# Mutating a nanobody against a DUF86 protein

The target is a DUF86 domain-containing protein from Propionibacteriales.

Target sequence: MKERVAKDLLHMAAWFELAEGIVAGGGQEAYLADRIMCEASDGILMKLGEAAGRLRRSGVDVPEGVELRIAVAMRNALIHGYDVIDRDAVWETLKVNLPQWQRLLAPRIVEARRVLG

Starting nanobody, numbered sequentially along the chain: QVQLQESGGGLVQPGGSLRLSCAASGLTFSTYGMGWFRQAPGKEREFVAMISASSGRTDYADSVKGRFTISRDNGKNTVYLQMDSLKPEDTAVYYCAASALALYRGGNLDLISSWGQGTQVTVSS

The predicted pose of the binder on its target:
């Protein structure tokens, strides 16, 4: 894989790990009550969308369940439509969807570490 | 490949009921939010209902609240729309939709991962 692709995959890996840390905290109720964590998770999701946009433009093939276009659309929704952001939906994204994407991307993330190592 | 196949559309009189089904394949169904949209001739595709992947949370367009019920069966990879008290204004092609991320509320089409082919619902006396 190209060095730029490997860098983008490692950026996504780092953001997946941070999201896991938020989910592993005090649970959904604690997350919803913690404005700093809510803002942090928005930032994580926007950064994931940025890396996904770069990967998508590179034409890299990713597993079917990892939808780079949707990650970009999510970033755009967070930037432009924050007044309609459903915090329970963000929590579900962090708890359910991001771990699934991390699992699907794991073989490529391992390869990316070797390329840059 | 993700495939969404709707069924259950048809012709019904005002006040009648229909149940739409959408069978999904080529995805990990339990991690996808599912929904229904509709499009009347000459109009933009509009949100009808959604159900989240894990929590079972639902949302509805104001025009269908209290009349339509969305549900899902993860064991059958199927989402349903029960449509009661149908009105002529409900006439449209109904599309099943899947979203890989659960940020969706209120009909942002850009967050839709995949669409079905559509099923016609016609409410006419």
């Amino acid at each position: 894989m190209k060095e730029r692709v490997a860098k983008d995959l490692l950026h996504m890996a780092a953001w997946f790990e941070l999201a896991e840390g938020i989910v592993a905290g005090g649970g959904q109720e604690a997350y919803l009550a913690d404005r700093i964590m809510c803002e942090a998770s928005d930032g994580i999701l926007m950064k994931l969308g940025e890396a996904a946009g770069r990967l998508r433009r590179s034409g890299v093939d990713v597993p079917e369940g990892v939808e780079l276009r949707i990650a970009v659309a999510m970033r755009n929704a967070l930037i432009h439509g924050y007044d309609v952001i459903d915090r329970d939906a963000v929590w579900e994204t962090l708890k359910v969807n991001l771990p699934q994407w991390q699992r699907l991307l794991a073989p490529r993330i391992v390869e990316a570490r070797r390329v840059l190592g | 490949q993700v495939q969404l196949q709707e069924s259950g559309g048809g012709l019904v009189q005002p006040g009648g009921s229909l149940r739409l089904s959408c069978a999904a394949s080529g995805l990990t169904f339990s991690t996808y939010g599912m929904g229904w949209f509709r499009q009347a001739p000459g109009k933009e595709r509009e949100f009808v209902a959604m159900i989240s992947a894990s929590s079972g949370r639902t949302d509805y367009a104001d025009s269908v609240k209290g009349r339509f019920t969305i549900s899902r069966d993860n064991g059958k990879n199927t989402v349903y729309l029960q449509m009661d008290s149908l009105k002529p204004e409900d006439t449209a092609v109904y599309y099943c939709a899947a979203s890989a991320l659960a940020l969706y509320r209120g009909g942002n089409l850009d967050l839709i991962s995949s669409w079905g082919q559509g099923t016609q619902v016609t409410v006419s006396s």

All structures and binding outcomes here are computed predictions, not measurements.

## 1. S to Q at position 54

The first mutation is in CDR2, where the nanobody's S54 makes a backbone hydrogen bond to target E92. Changing it to Q is expected to enhance affinity, and this variant becomes the parent sequence.

Q54 keeps the backbone bond and also lies against target V96. The gain probably comes from reach: the methylene groups of glutamine can cover a hydrophobic patch on the helix that serine is too short to touch.

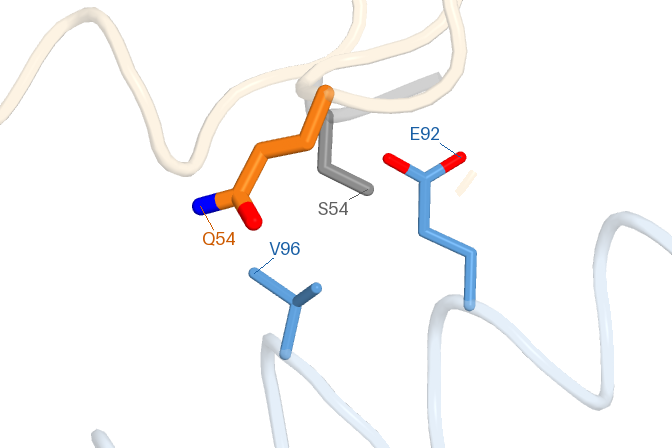
S to Q at position 54 beside target E92 and V96, with the old side chain in gray, the new one in orange and target residues in blue. Throughout, dashed lines are the polar contacts of just the one model drawn; a bond that most other predictions lack is treated as absent in the text.

## 2. D to E at position 110

D110, in CDR3, meets target R69 through a backbone hydrogen bond. With E in its place, predicted binding is essentially unchanged, so the parent sequence stays.

The bond to R69 persists, and elsewhere nanobody R57 picks up a salt bridge with target D88 without a net benefit. A main-chain contact is likely to be indifferent to one extra methylene in an acidic side chain.

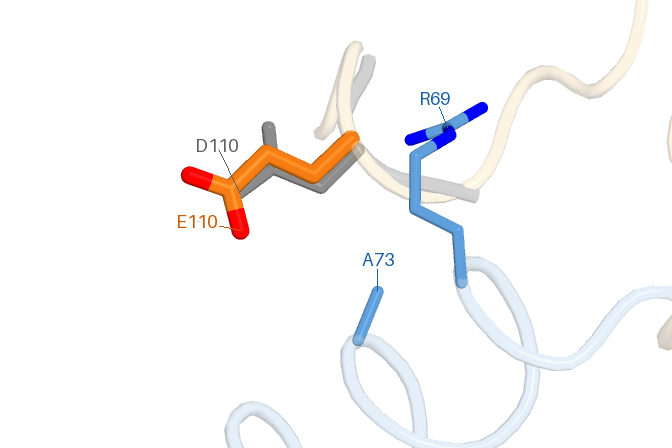
D to E at position 110, shown with target R69 and A73.

## 3. T to G at position 31

In CDR1, T31 rests on target V96 and Q100, hydrogen bonds to Q100, and bonds to N97 through the backbone. Replacing it with G is predicted to impair binding, and the mutation is dropped.

Of those contacts, only the bond to N97 survives. A new backbone bond from nanobody Q1 to target E64 does not make up the difference. Threonine seems to suit this spot because it offers both a methyl group for packing and a hydroxyl for a polar partner. Glycine has neither.

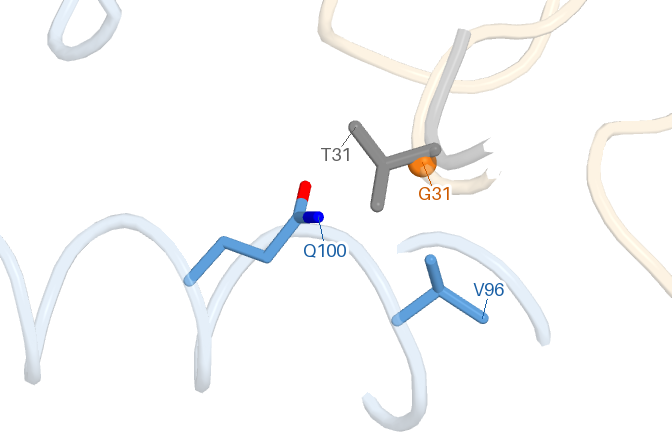
T to G at position 31, with target V96 and Q100.

## 4. L to Y at position 101

L101 of CDR3 sits in a largely hydrophobic pocket, touching target I70, M74, N97 and W101. The Y variant comes out about level with the parent sequence by the score and is not adopted.

The ring keeps I70, M74 and W101, adds target A71 and T93, and gives up N97. Nanobody S55 also gains a backbone bond to target E92. There is evidently room for an aromatic ring, but the cost of burying a hydroxyl with no apparent partner may cancel the extra packing.

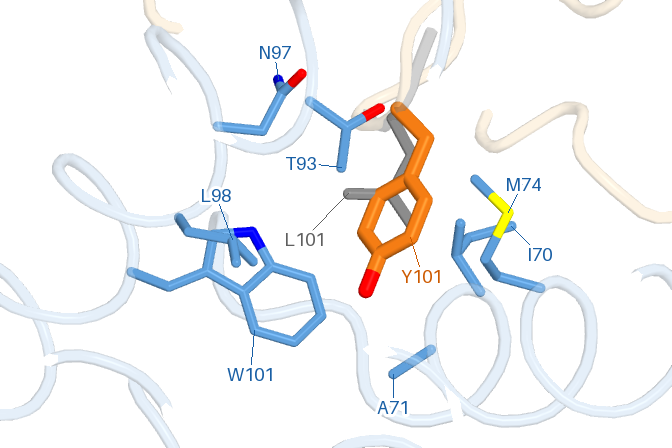
L to Y at position 101 among target I70, A71, M74, T93, N97, L98 and W101.

## 5. S to Y at position 113

S113, at the end of CDR3, hydrogen bonds to target E67. Mutation to Y is predicted to destabilize the complex severely, and the serine is retained.

The variant has no reliable binding pose, so its contacts cannot be read. A plausible explanation is that serine holds its hydroxyl close to the backbone, where E67 can reach it, while tyrosine moves that group far out on a ring that may not fit.

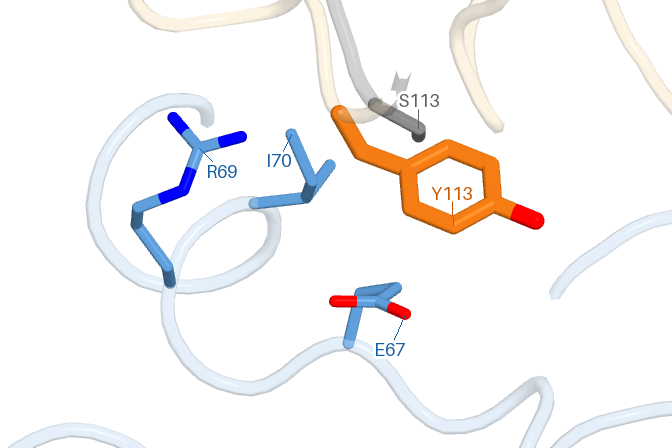
S to Y at position 113, near target E67, R69 and I70.

## 6. L to H at position 101

This variant puts H in place of L101, the nanobody residue nestled against target I70, M74, N97 and W101. The change is expected to reduce affinity and is not carried forward.

H101 touches I70, M74 and T93 but loses N97 and W101, and the backbone bond from nanobody V2 to target E64 also goes. Histidine is smaller than tyrosine and much more polar than leucine, so it probably pays to shed water without filling the pocket in return.

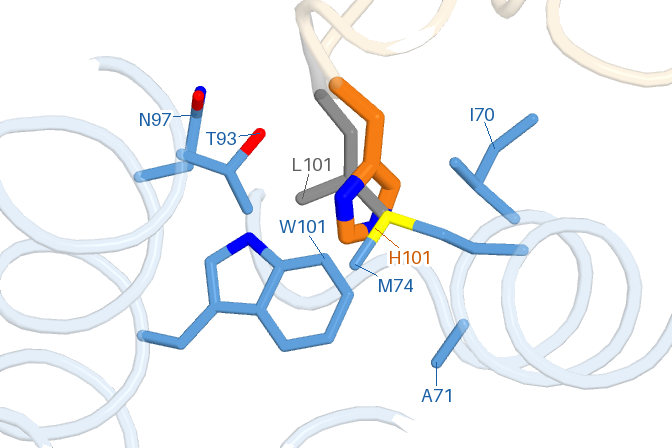
L to H at position 101, surrounded by target I70, A71, M74, T93, N97 and W101.

## 7. I to K at position 112

I112 in CDR3 contacts the target through a backbone hydrogen bond to R69. The K variant is far inferior by the score, leaving the parent sequence in place.

No dependable pose emerges. Lysine could in principle make the same backbone bond, so the side chain must matter in some other way. Isoleucine may brace the loop against the nanobody's own body, a job ill suited to a flexible, charged residue. A positive charge near target R69 could add to the problem.

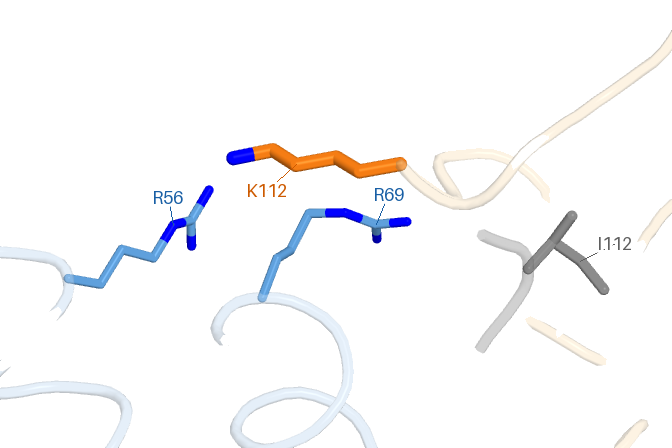
I to K at position 112, with the variant laid onto the parent's pose and target R56 and R69 drawn.

## 8. L to Y at position 111

The neighboring CDR3 residue, L111, lies on target A73 and M74. Substituting Y is expected to hurt binding, so the leucine stays.

Y111 reaches the same residues and no new ones. Meanwhile, hydrogen bonds disappear across the interface: nanobody V2 to target E64, Y32 to target E67, and Q54 to target E92. The bulkier ring may nudge the whole nanobody out of its best seating.

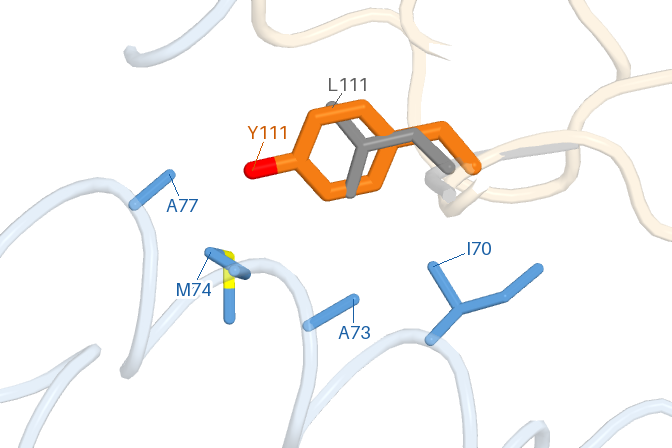
L to Y at position 111, against target I70, A73, M74 and A77.

## 9. I to F at position 112

Here nanobody I112, with its backbone bond to target R69, becomes F. The model predicts a large loss of affinity, and the variant is set aside.

The bond to R69 is intact. Nanobody L111 loses target M74, while L103 now touches target M74 and V90, and S113 touches target I70. These shifts do not explain so large a penalty, though they suggest that CDR3 rearranges. Since both K and F fare badly, hydrophobicity alone is not enough, and the compact, branched shape of isoleucine may be what the loop needs.

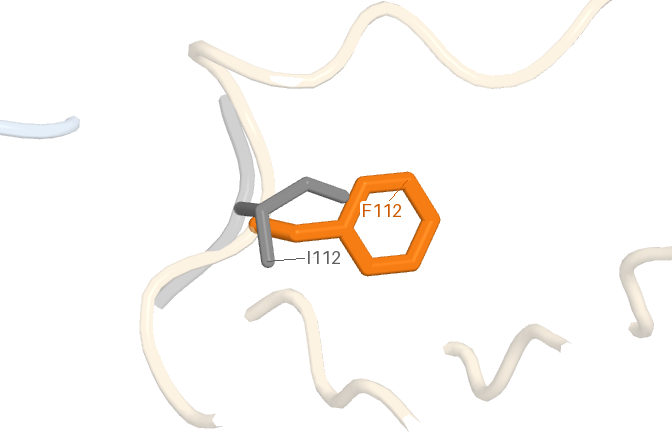
I to F at position 112, with no target residue close enough to be drawn.

## 10. Y to E at position 32

Y32 of CDR1 hydrogen bonds to target E67. Exchanging it for E is predicted to destabilize the complex, and the parent sequence is kept.

A hydrogen bond donor has given way to a carboxylate close to the carboxylate of E67, and the two probably repel. Nanobody S113 loses its own bond to E67, although it gains contact with target I70, and nanobody V2 lets go of target E64.

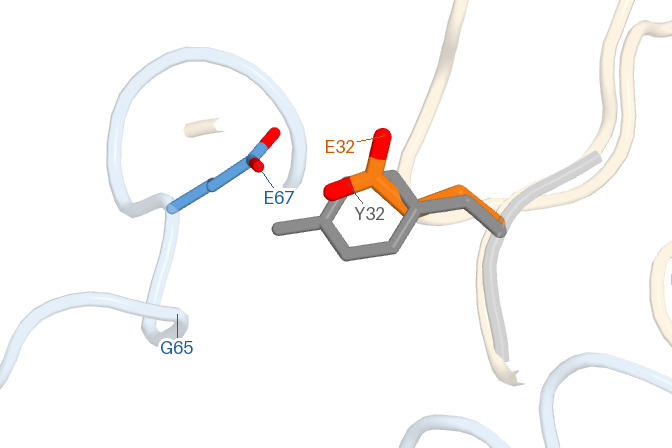
Y to E at position 32, next to target G65 and E67.

## 11. L to F at position 101

Back in the pocket formed by target I70, M74, N97 and W101, nanobody L101 is changed to F. This is predicted to improve binding, and F101 joins Q54 in the new parent sequence.

The ring retains all of leucine's partners and extends to target A71, T93 and L98. Nanobody Y32 also settles against target E67. The series now has a consistent reading: phenylalanine fills the space without a polar group, tyrosine offsets its size with a hydroxyl, and histidine is likely too polar for the packing it offers.

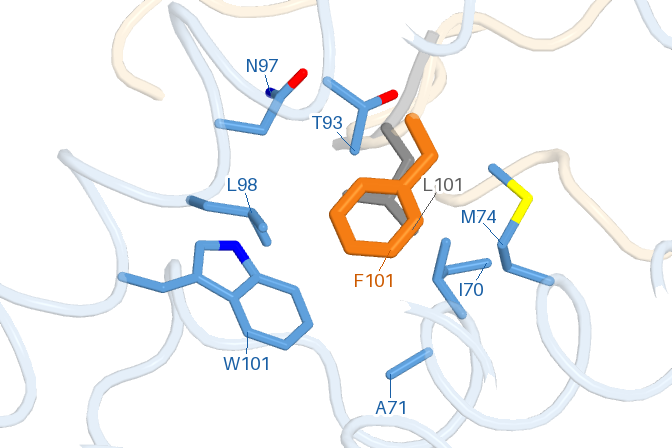
L to F at position 101, amid target I70, A71, M74, T93, N97, L98 and W101.

## 12. A to N at position 100

A100 in CDR3 lies against target E67 and makes a backbone bond to target N97. The N variant is inferior by the score and is discarded.

N100 preserves both contacts and even adds a hydrogen bond to target W101, but nanobody Y32 no longer packs against E67. The larger amide may crowd this corner, and a new hydrogen bond need not repay the cost of removing a polar group from water.

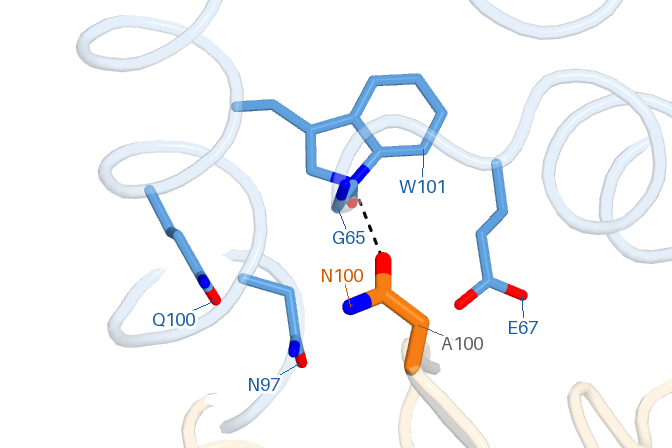
A to N at position 100, with target G65, E67, N97, Q100 and W101.

## 13. L to I at position 103

L103 of CDR3 only grazes target D86 and A89. Swapping it for I makes no appreciable difference to predicted affinity, so the parent sequence stands.

I103 just brushes A89. Neither isomer engages the target much, which probably explains why moving the branch point matters so little.

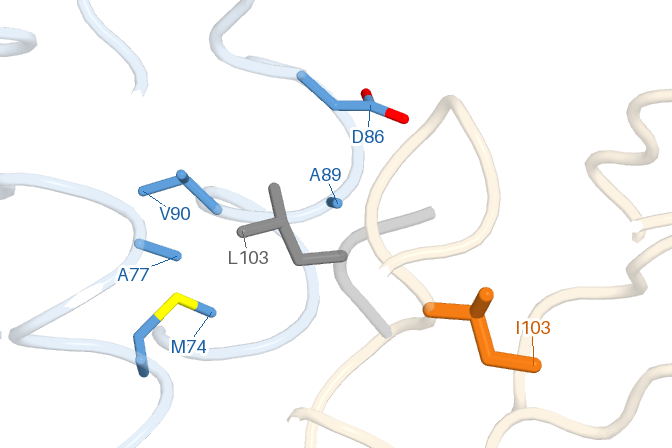
L to I at position 103, shown with target M74, A77, D86, A89 and V90.

## 14. L to G at position 103

The same nanobody leucine, in glancing contact with target D86 and A89, is now replaced by G. Removing the side chain is expected to help binding, and the parent sequence takes on G103.

Glycine itself only skims target A89, E92 and T93, and the larger changes occur around it. Nanobody A102 gains packing on target V96 and a backbone bond to N97, while nanobody S55 gains a hydrogen bond to target E92. In exchange, nanobody R57 loses a salt bridge with target D86, and F101 loses contact with target N97 and L98. Shedding the bulk that L and I share, or gaining backbone freedom, probably lets the loop sit closer to the helix.

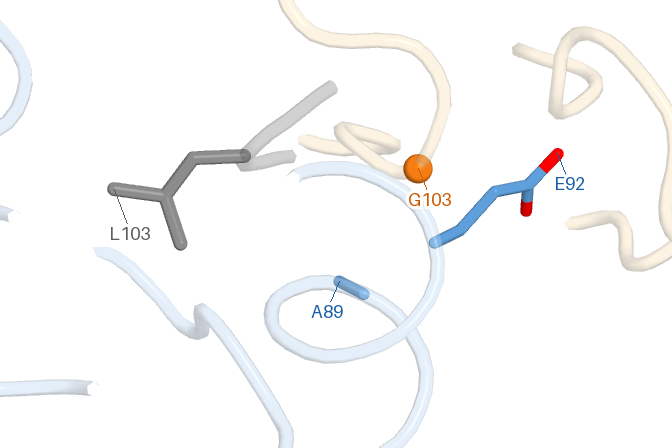
L to G at position 103, with the previous nanobody laid onto the new pose beside target A89 and E92.

## 15. I to R at position 112

Nanobody I112, still bonded through the backbone to target R69, is mutated to R. Binding is predicted to be badly impaired, and the isoleucine remains.

As with lysine, the nanobody cannot be placed on the target with any confidence. Charge may contribute, but neutral phenylalanine also does very poorly. The simplest inference covering all three is that isoleucine supports the shape of CDR3.

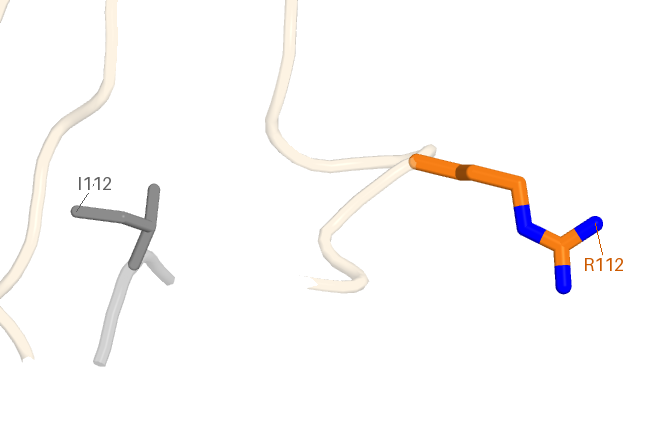
I to R at position 112, with the variant laid onto the parent's pose and no target residue near enough to be drawn.

## 16. Y to P at position 32

In the parent sequence, Y32 both hydrogen bonds to target E67 and packs against it. Putting P there is expected to reduce affinity sharply, and the mutation is not kept.

P32 makes no stable contact with the target, and the pose shifts. Neighboring nanobody T31 loses its packing on target V96 and its bonds to N97 and Q100. Like glutamate, proline removes the ring and the donor that suit E67, and its constrained backbone probably distorts CDR1 as well.

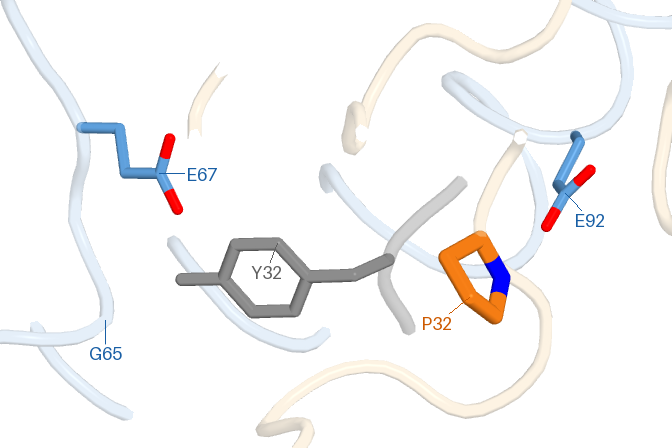
Y to P at position 32, with target G65, E67 and E92.

## The final design and what the target wants

The best design carries S to Q at position 54, L to F at position 101 and L to G at position 103. It is far superior to the starting nanobody by the score, and its interface is predicted with confidence.

Final sequence: QVQLQESGGGLVQPGGSLRLSCAASGLTFSTYGMGWFRQAPGKEREFVAMISAQSGRTDYADSVKGRFTISRDNGKNTVYLQMDSLKPEDTAVYYCAASAFAGYRGGNLDLISSWGQGTQVTVSS

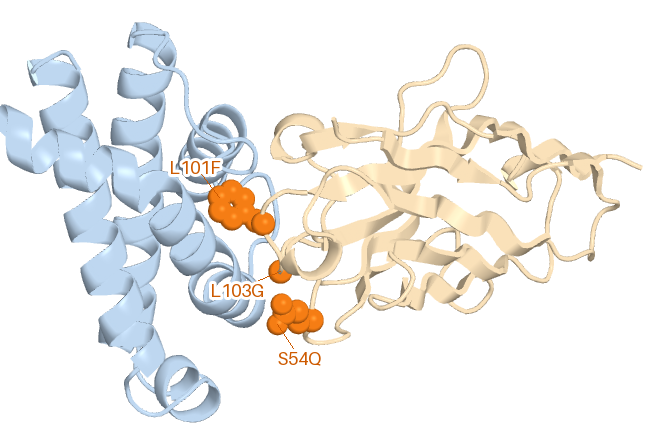
The whole final complex, with the target in pale blue, the nanobody in pale orange and the side chains that differ from the start as orange spheres.

The predictions favor a nonpolar aromatic anchor at nanobody position 101, with F lying against target I70, A71, M74 and T93. Its neighbors do best when small, with A at 100 and G at 103, and L is preferred over Y at 111 on target A73 and M74. Along the target helix running from E92 to Q100, the favored residues combine packing with hydrogen bonding: T at nanobody position 31 and Q at 54.

The target's acidic residues are met by donors and positive charges. Nanobody Y32 and S113 bond to target E67, and CDR2 gathers around target E92. In the final model, nanobody R57 pairs with target D88, R105 with target D86 and D88, and Y104 with target D83, though none of these was mutated. Target R69 is held by backbone bonds from nanobody positions 110 and 112. The first accepts D or E, while the second is best left as I.

The predictions argue against an acid facing target E67, proline at nanobody position 32, glycine at 31, and polar replacements such as N at 100 or H at 101. They especially disfavor long or bulky substitutions at 112 and 113, where the end of CDR3 appears to tolerate little change.